Nanobody design against the 4-fold beta flower protein

The starting design is a 113-residue nanobody that meets its target, the 4-fold beta flower protein from Pseudomonadota, with both its CDR loops and its framework. The target sequence may represent one domain of that protein, and residues are numbered sequentially along each chain. All structures and effects here are computational, with each verdict coming from a prediction and none from an assay.

Target sequence: MRAAFLMIALVTTFAPAYAAQEISLFSSSGEAVAYVAVDDDLTIYLWEGKPVAYLVPINDTEFNVFSFEGTHLGWFVSGLLRDHEGNAACAVKGAISMTNLEGLKGLKELKPLKGLKELTPLRPLFSSTWSQVPCEGLLQQ

Starting nanobody: DVQLQASGGGSVQAGGSLRLSCVASQNLGGFYETGWYRQVPGSQRERVALIFAGLELYAGSVEGRFTISRDNAKNSIYLQMNNLKPEDSAVYYCRADSRGSYWGQGTQVTVSS

Folding the sequences together gives this model.
């Protein structure tokens, strides 16, 4: 009787620690009102920590924006979050020349489950003209 | 699984320049985030420069001195570091993100005064 001893090596892996990436979204007033949590499933939080939307990649530079209910809110392209008319509602720093003011962020709330996404509408011509809908208003539709 | 290979580190005097390269084992076209991080022993990794959604984002401490670029045809991410300072000394890591995070091995940058 030959007993073969199978040695099972426990492999422990250590993920590297790093600071979370959060990209501020500014309103036309120059105040940060939301942010993209890049490492948190591309979630958009309001500055006070409420999860309101998320990005879905179209390619490496362009994204659809959906609410958690599955409503298409617009497009994130060239640092601008654009409404369905193609106008900018939110901007990242440097996408438009403006003042950039950031307050203290609130604590993140728990994300809801993602609803069924609606069909993406036809993409309009994009502009850098400010939308009639403020950034936080677009994100909460 | 994507493998990232970082290179180009070394020792330079303050005011000098280095260019870091990071080569991916496959096409980067599906990666909406690529970037460079650095770590000094005993600290968390910090973002140095990032390309997210085609946007170049820099840490305030390197803005104007460092330039990130990406060449999808060569599956490569670069960091041009100019006017280097002793506080830039660290291990530099490249990263690519899509549905998961992939990290290169570090390359040491040492800047002497």
């Amino acid at each position: 009787m030959r007993a073969a001893f199978l040695m099972i090596a426990l492999v422990t892996t250590f993920a590297p620690a790093y600071a979370a990436q959060e990209i501020s979204l500014f309103s036309s007033s120059g105040e940060a009102v939301a942010y993209v949590a890049v490492d948190d499933d591309l979630t958009i939080y309001l500055w006070e920590g409420k999860p309101v939307a998320y990005l879905v990649p179209i390619n490496d530079t362009e994204f659809n924006v959906f609410s958690f209910e599955g409503t298409h809110l617009g497009w994130f392209v060239s640092g601008l979050l654009r409404d369905h008319e193609g106008n900018a509602a939110c901007a990242v720093k440097g996408a438009i020349s403006m003042t950039n003011l950031e307050g203290l962020k609130g604590l993140k709330e728990l994300k809801p489950l993602k609803g069924l996404k609606e069909l993406t509408p036809l993409r309009p011509l994009f502009s850098s003209t400010w939308s009639q809908v403020p950034c936080e208003g677009l994100l909460q539709q | 699984d994507v493998q990232l290979q970082a290179s180009g580190g070394g020792s330079v005097q303050a005011g000098g320049s280095l260019r870091l390269s990071c080569v991916a084992s496959q096409n980067l076209g599906g990666f909406y985030e690529t970037g460079w991080y650095r770590q000094v022993p005993g600290s968390q990794r910090e973002r140095v420069a990032l390309i997210f959604a085609g946007l170049e984002l820099y840490a305030g401490s390197v803005e104007g001195r460092f330039t990130i670029s990406r060449d999808n045809a060569k599956n490569s991410i670069y960091l041009q570091m100019n006017n280097l300072k002793p506080e830039d000394s660290a291990v530099y890591y490249c990263r690519a993100d899509s549905r998961g995070s992939y990290w290169g091995q570090g390359t040491q940058v040492t800047v002497s005064s």

In the starting model, CDR2 lies across a largely nonpolar patch, with binder Phe52 against target Ile23, Val38, Leu42 and Phe63. Binder Tyr32 in CDR1 covers the adjoining surface, and framework Arg70 and Asn72 engage target Asp60. Other framework residues, including Tyr37, Arg45, Arg47 and Trp103, meet the stretch from target Pro16 to Gln21. Target Asp39 lies near binder Glu33, Arg95 and Asp97.

Each mutant is made from, and compared with, the parent sequence, meaning the best design up to that point.

Mutant 1. The predicted effect of L55V/S101E on binding is negative. In CDR2, binder Leu55 rests on target Gly79 and Val92, whereas the shorter valine meets Ser78 and Gly79. In CDR3, Ser101 only grazes target Tyr18. Glutamate packs against that ring and hydrogen-bonds to it, but also brings another negative charge close to target Asp39. Binder Phe52 loses touch with target Leu42 as well. Repulsion or looser packing could outweigh the new bond, but the two mutations cannot be judged separately.

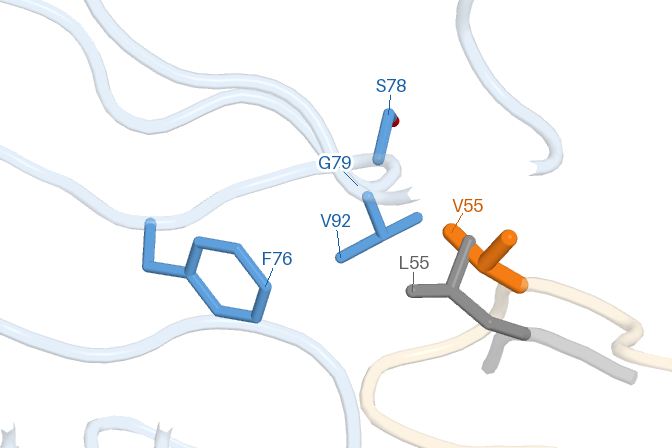
L55V near target Phe76, Ser78, Gly79 and Val92, with the old side chain in gray, the new one in orange and target residues in blue. Dashes in these pictures mark polar contacts in a single prediction; a bond that most other predictions lack is treated as absent in the text.

Mutant 2. Against the parent sequence, Y32R/S101N loses on predicted affinity. The ring of binder Tyr32 spans target Leu42, Pro57, Asp60 and Phe63, and arginine keeps only the Leu42 contact. Binder Arg70 and Asn72 also let go of target Asp60, while Asn101 gains a hydrogen bond to target Tyr18. A flexible, charged side chain is probably a poor substitute for a flat ring on this surface, though Y32R is not tested alone.

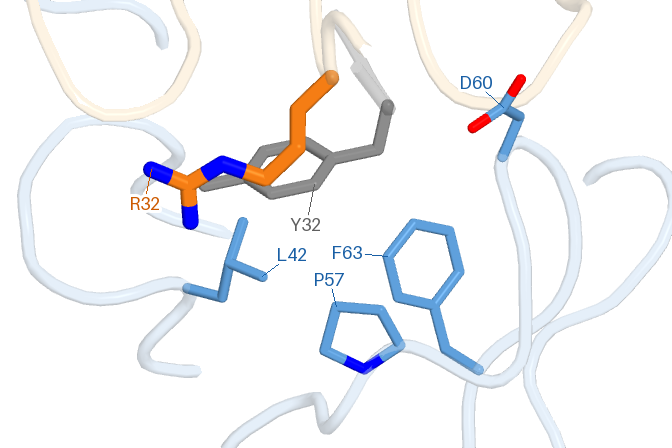
Y32R with target Leu42, Pro57, Asp60 and Phe63.

Mutant 3. For A53Q versus the parent sequence, the modelled binding advantage goes to the parent by a wide margin. Binder Ala53 in CDR2 sets its methyl group against target Phe63. With glutamine there, the prediction cannot place the nanobody reliably, so there are no new contacts to read. The likely explanation is that CDR2 lies too close to the target here to fit a longer, polar side chain.

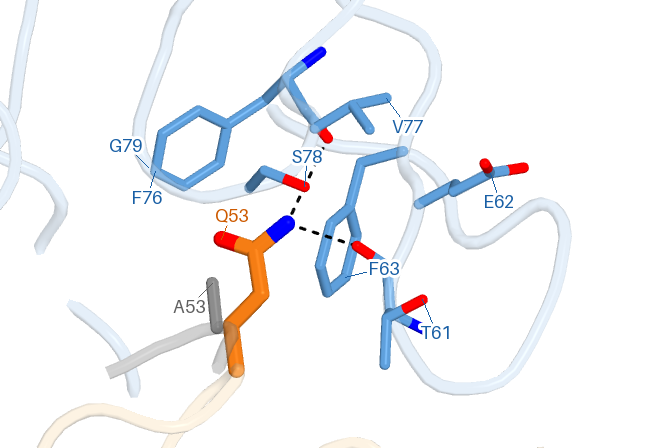
A53Q and the target surface around Thr61, Phe63 and Phe76.

Mutant 4. The computed effect of A53N/L55H on binding is strongly negative. Both mutations put polar groups where nonpolar ones touch the target, Ala53 at target Phe63 and Leu55 at target Gly79 and Val92. Again no dependable arrangement of the complex emerges. The result agrees with a shortage of room at position 53, although the histidine may share responsibility.

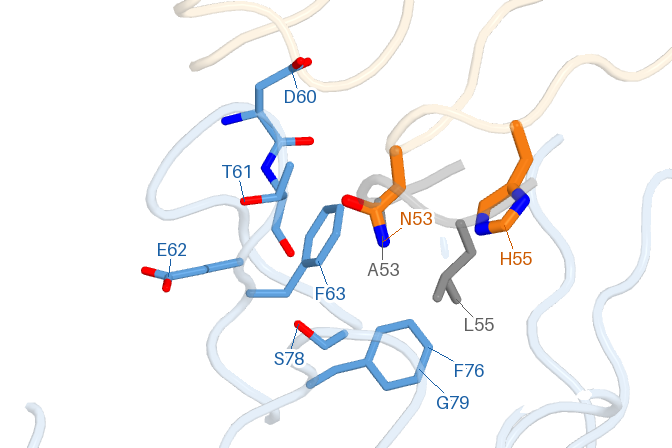
A53N/L55H with target Thr61, Phe63, Phe76 and Gly79.

Mutant 5. F31V/Y32P is predicted to bind more weakly than the parent sequence. Binder Phe31 only brushes target Asp60, so the more obvious loss is the Tyr32 ring over target Leu42, Pro57 and Phe63. Proline offers less surface and restricts the backbone, which could reshape CDR1. The mutant's placement is too uncertain to confirm either idea.

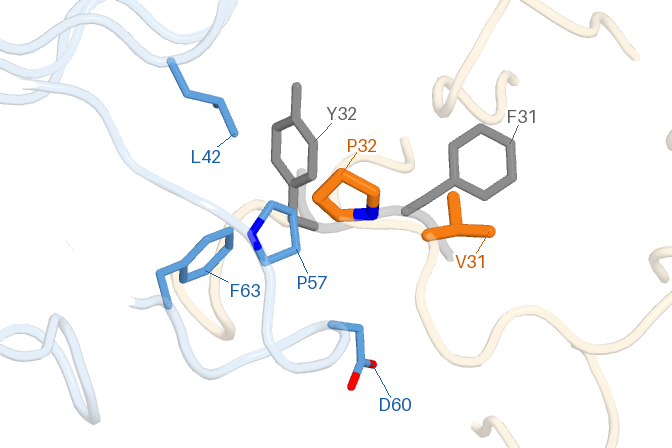
F31V/Y32P with target Leu42, Pro57, Asp60 and Phe63.

Mutant 6. Between G29F/R95S and the parent sequence, predicted binding heavily favors the parent. Binder Arg95 in CDR3 forms a salt bridge with target Asp39, and both stacks against and hydrogen-bonds to target Tyr18. Serine has neither the charge nor the reach for this. Phenylalanine, meanwhile, adds bulk where binder Gly29 skims target Asp60. Either change could explain why the model finds no convincing way to dock this mutant.

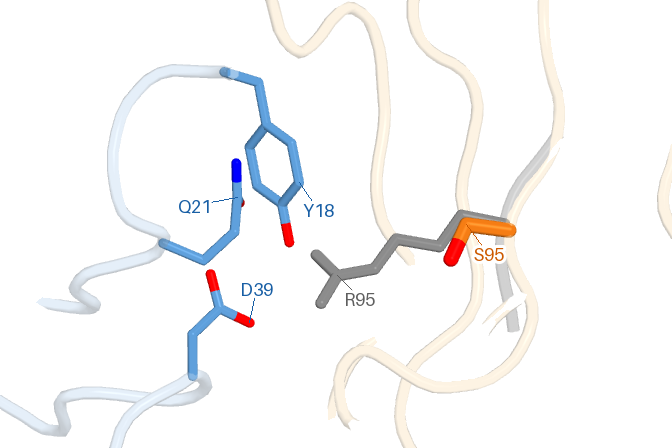
R95S with target Tyr18, Gln21 and Asp39.

Mutant 7. E33L/L57E has a large positive effect on predicted binding. Binder Glu33 in CDR1 sits near the like charge of target Asp39, and leucine removes that pairing while lightly touching target Val38. In CDR2, binder Leu57 gives up its packing on target Ile23, with glutamate making only glancing contact there and at Gln21. Elsewhere, binder Gln44 gains a hydrogen bond to the backbone of target Pro16 and packs against Tyr18, and binder Ala53 reaches target Thr61. Relief of charge repulsion is a plausible cause, though neither mutation is isolated. Both are carried forward in the new parent sequence.

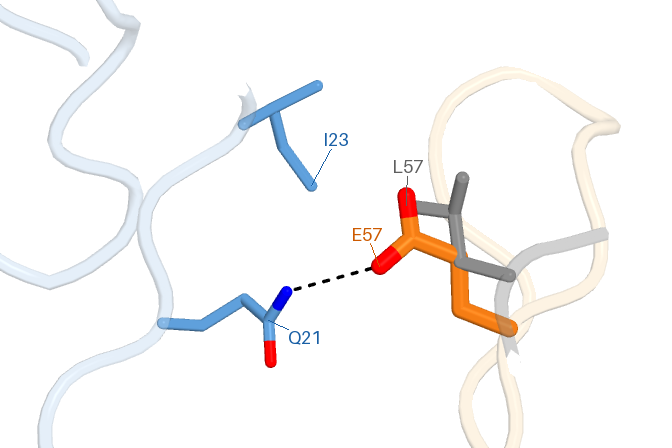
L57E with target Gln21 and Ile23.

Mutant 8. Against the new parent sequence, L55R/E57Y loses on computed affinity. Binder Leu55 now only skirts target Gly79 and Val92, and arginine rests more firmly on Val92. Tyrosine at binder position 57 restores packing on target Ile23, while binder Ala53 loses target Thr61. These contacts do not readily explain the decline, and they show that closer packing at the mutated positions need not improve the whole interface.

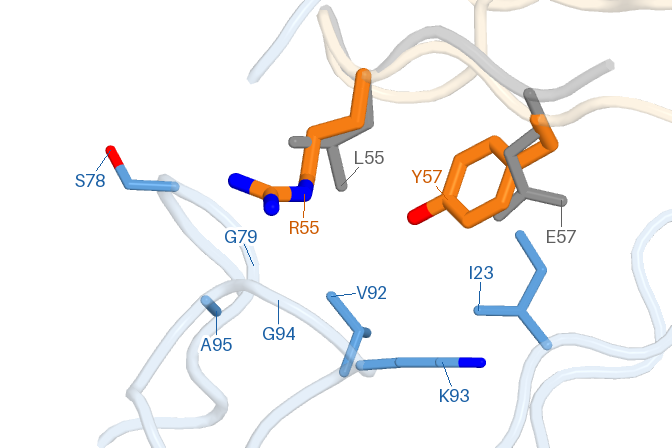
L55R/E57Y with target Ile23, Gly79 and Val92.

Mutant 9. For F52G versus the parent sequence, the expected binding advantage lies overwhelmingly with the parent. Binder Phe52 fills the space among target Ile23, Val38, Leu42 and Phe63. Glycine removes the entire side chain, and the nanobody no longer settles into a trustworthy position. Since this is a single mutation, it is good evidence that the ring anchors the modelled interface.

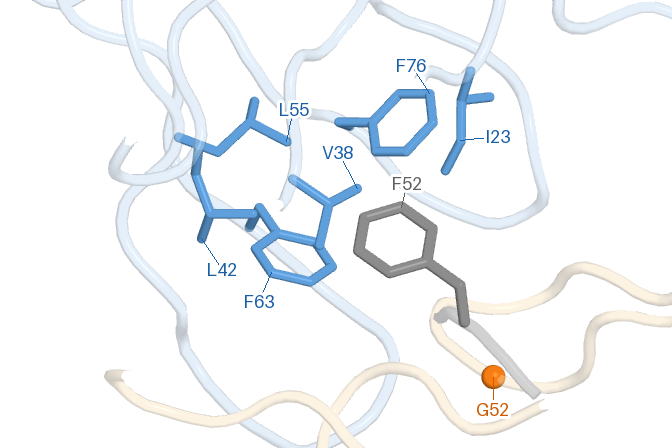
F52G with target Ile23, Val38, Leu42 and Phe63.

Mutant 10. The modelled effect of F31K/Y32W on binding is negative. Tryptophan keeps no lasting contact with the target, in contrast to the broad coverage of Tyr32. Lys31 lightly touches target Val38, Leu42 and Pro57, whereas Phe31 lies by Asp60. The whole nanobody shifts, gaining contacts to target Gln21 but losing the hydrogen bonds from binder Gln44 and Arg45 to the backbone of target Pro16 and Ala17. An aromatic ring alone may not be enough at position 32, although the lysine could also drive the movement.

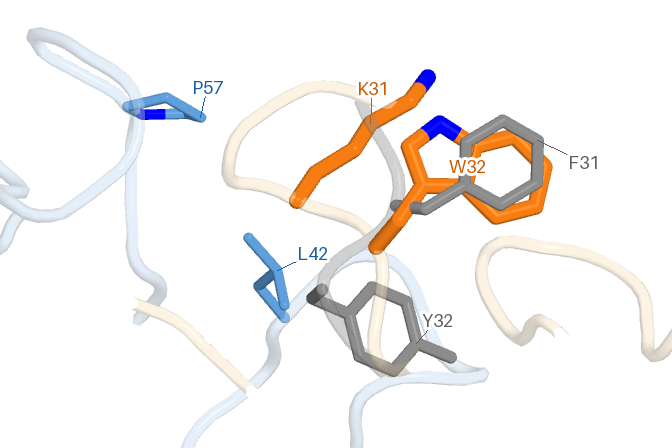
F31K/Y32W with target Leu42 and Pro57, the old binder laid onto the new pose.

Mutant 11. F52D falls far behind the parent sequence in predicted affinity. Aspartate replaces the ring that faces target Ile23, Val38, Leu42 and Phe63, and no reliable complex results. Burying a carboxylate among these side chains would mean shedding its water with nothing to pair with. Together with F52G, this suggests that the site needs nonpolar bulk.

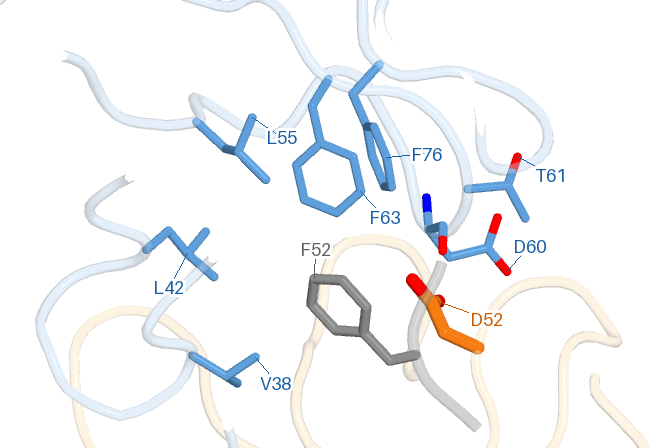
F52D near target Val38, Leu42 and Phe63, the mutant laid onto the earlier design's pose.

Mutant 12. Comparing E57T/R95H with the parent sequence, computed binding strongly favors the parent. Neither new residue stays in contact with the target. Little is given up at position 57, where glutamate only grazes target Gln21 and Ile23, but position 95 loses both the Asp39 salt bridge and the packing on Tyr18. The hydrogen bonds from binder Gln44 and Arg45 to the target backbone also disappear. The contacts make R95H the likelier cause.

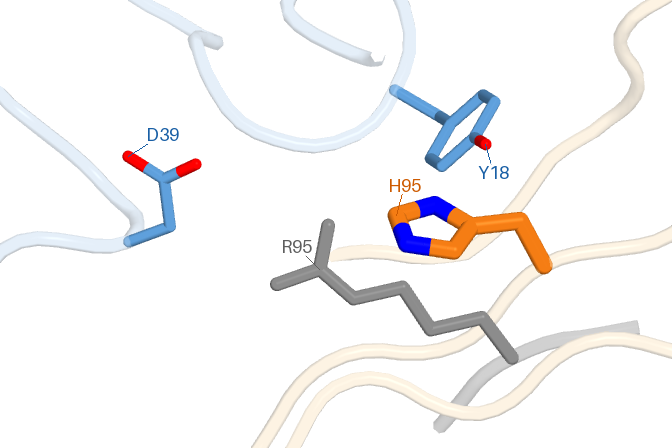
R95H, from the double mutant, with target Tyr18 and Asp39.

Mutant 13. The predicted effect of R95H alone is strongly negative. Histidine still lies against target Tyr18, but it is shorter than arginine and mostly uncharged at neutral pH, and the salt bridge to target Asp39 is gone. Binder Gln44, Arg45 and Arg47 lose their hydrogen bonds to the target too. This mutation is therefore sufficient for a large loss. Arginine's charge and reach seem to matter beyond simple contact with Tyr18, which also fits the R95S result.

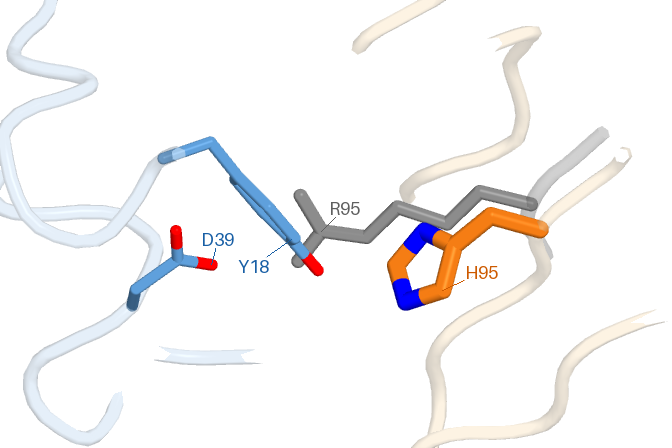
R95H with target Tyr18 and Asp39.

Mutant 14. Against the parent sequence, L55I roughly ties on predicted affinity. Isoleucine packs against target Ser78, Gly79 and Val92, where leucine makes only light contact. Binder Tyr37 takes over from Arg47 in hydrogen-bonding to target Gln21, and binder Asn72 loses its bond to target Asp60. The gains and losses may simply cancel, and the parent sequence is retained.

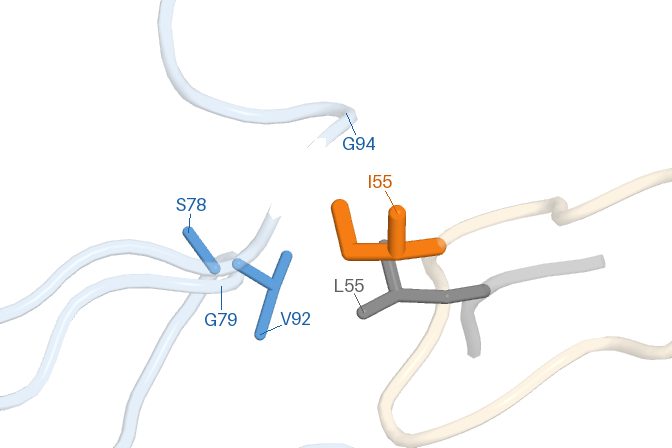
L55I with target Ser78, Gly79, Val92 and Gly94.

Mutant 15. For A53G versus the parent sequence, the modelled binding advantage goes to the mutant. Binder Ala53 presses against target Thr61, Phe63 and Phe76, whereas glycine only brushes Asp60, Thr61 and Phe63. Less contact gives a better result, perhaps because removing the methyl group eases crowding or lets the CDR2 backbone turn more comfortably. Both readings fit the poor predictions with glutamine and asparagine here. A53G joins the parent sequence.

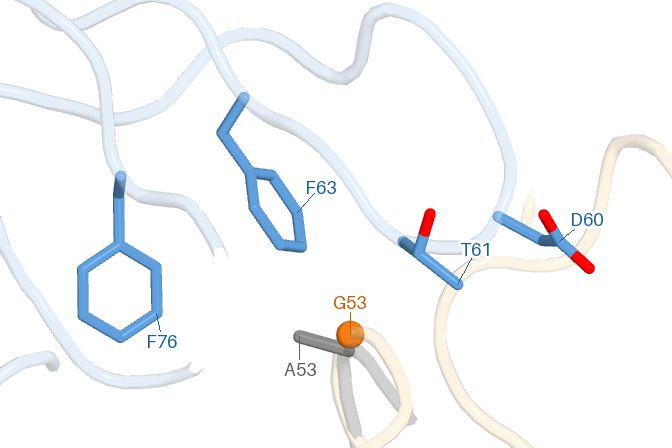
A53G with target Asp60, Thr61, Phe63 and Phe76.

Mutant 16. The computed effect of L55V/E56P on binding is positive. In this parent, binder Leu55 lies on target Phe76, Gly79 and Val92, and valine moves to Ser78, Val92 and Gly94. Binder Glu56 has no persistent partner, while proline just reaches target Gly94. Binder Phe52 gains target Phe76, binder Leu50 gains target Ile23, and Tyr37 replaces Arg47 at target Gln21. Proline may stiffen CDR2 in a shape that seats its neighbors better. L55V also appears in mutant 1, with another partner, another parent and the opposite result, so valine cannot take the credit by itself. Both mutations are kept.

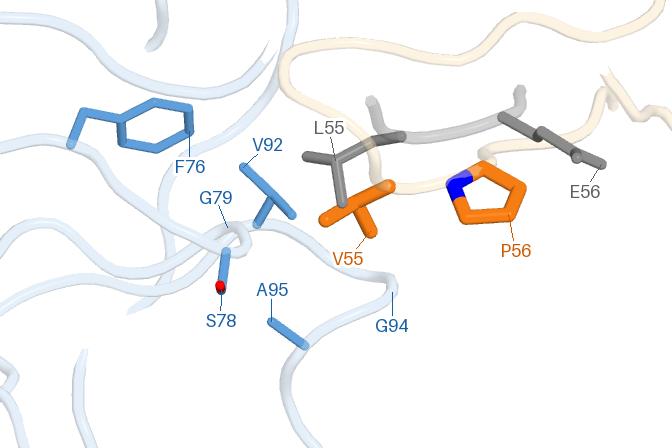
L55V/E56P with target Phe76, Ser78, Val92 and Gly94.

The best design overall is mutant 16, which carries E33L/A53G/L55V/E56P/L57E relative to the start. Its interface is modelled with confidence, and it is predicted to bind far better than the starting nanobody.

Final nanobody: DVQLQASGGGSVQAGGSLRLSCVASQNLGGFYLTGWYRQVPGSQRERVALIFGGVPEYAGSVEGRFTISRDNAKNSIYLQMNNLKPEDSAVYYCRADSRGSYWGQGTQVTVSS

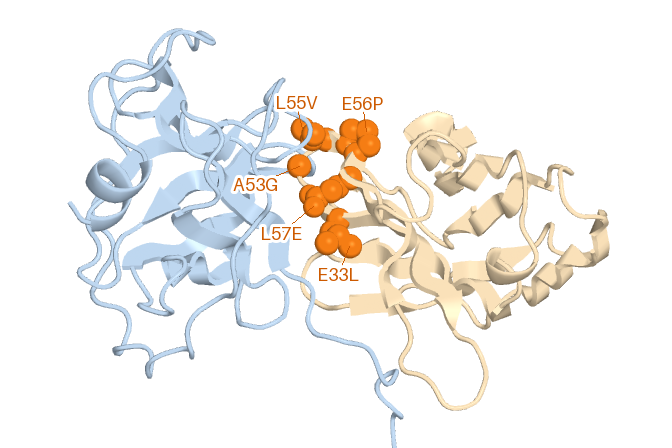
The whole final complex, with the target in pale blue, the binder in pale orange and side chains that differ from the start as orange spheres.

The predictions favor a binder built around Phe52 and Arg95. Position 52 needs a large nonpolar side chain, which in the final model contacts target Ile23, Val38, Leu42, Leu55, Phe63 and Phe76. Position 95 needs a long, positively charged one that pairs with target Asp39 while lying against Tyr18. Tyrosine also appears preferred at position 32, over target Leu42, Pro57 and Phe63, though every replacement comes with a second mutation. Binder Arg45 at the backbone of target Ala17, and Arg70 and Asn72 at target Asp60, supply supporting polar contacts that are not tested directly.

Around these anchors, the predictions favor glycine at binder position 53 and a nonpolar residue at 33, the latter seen only alongside Glu57. Position 55 accepts leucine or isoleucine, and does well as valine paired with Pro56. They argue against larger polar side chains at 53, shrinking or charging the side chain at 52, and giving up the arginine at 95. More tentatively, they also argue against extra acidic residues near target Asp39, although binder Asp97 remains there in the final design.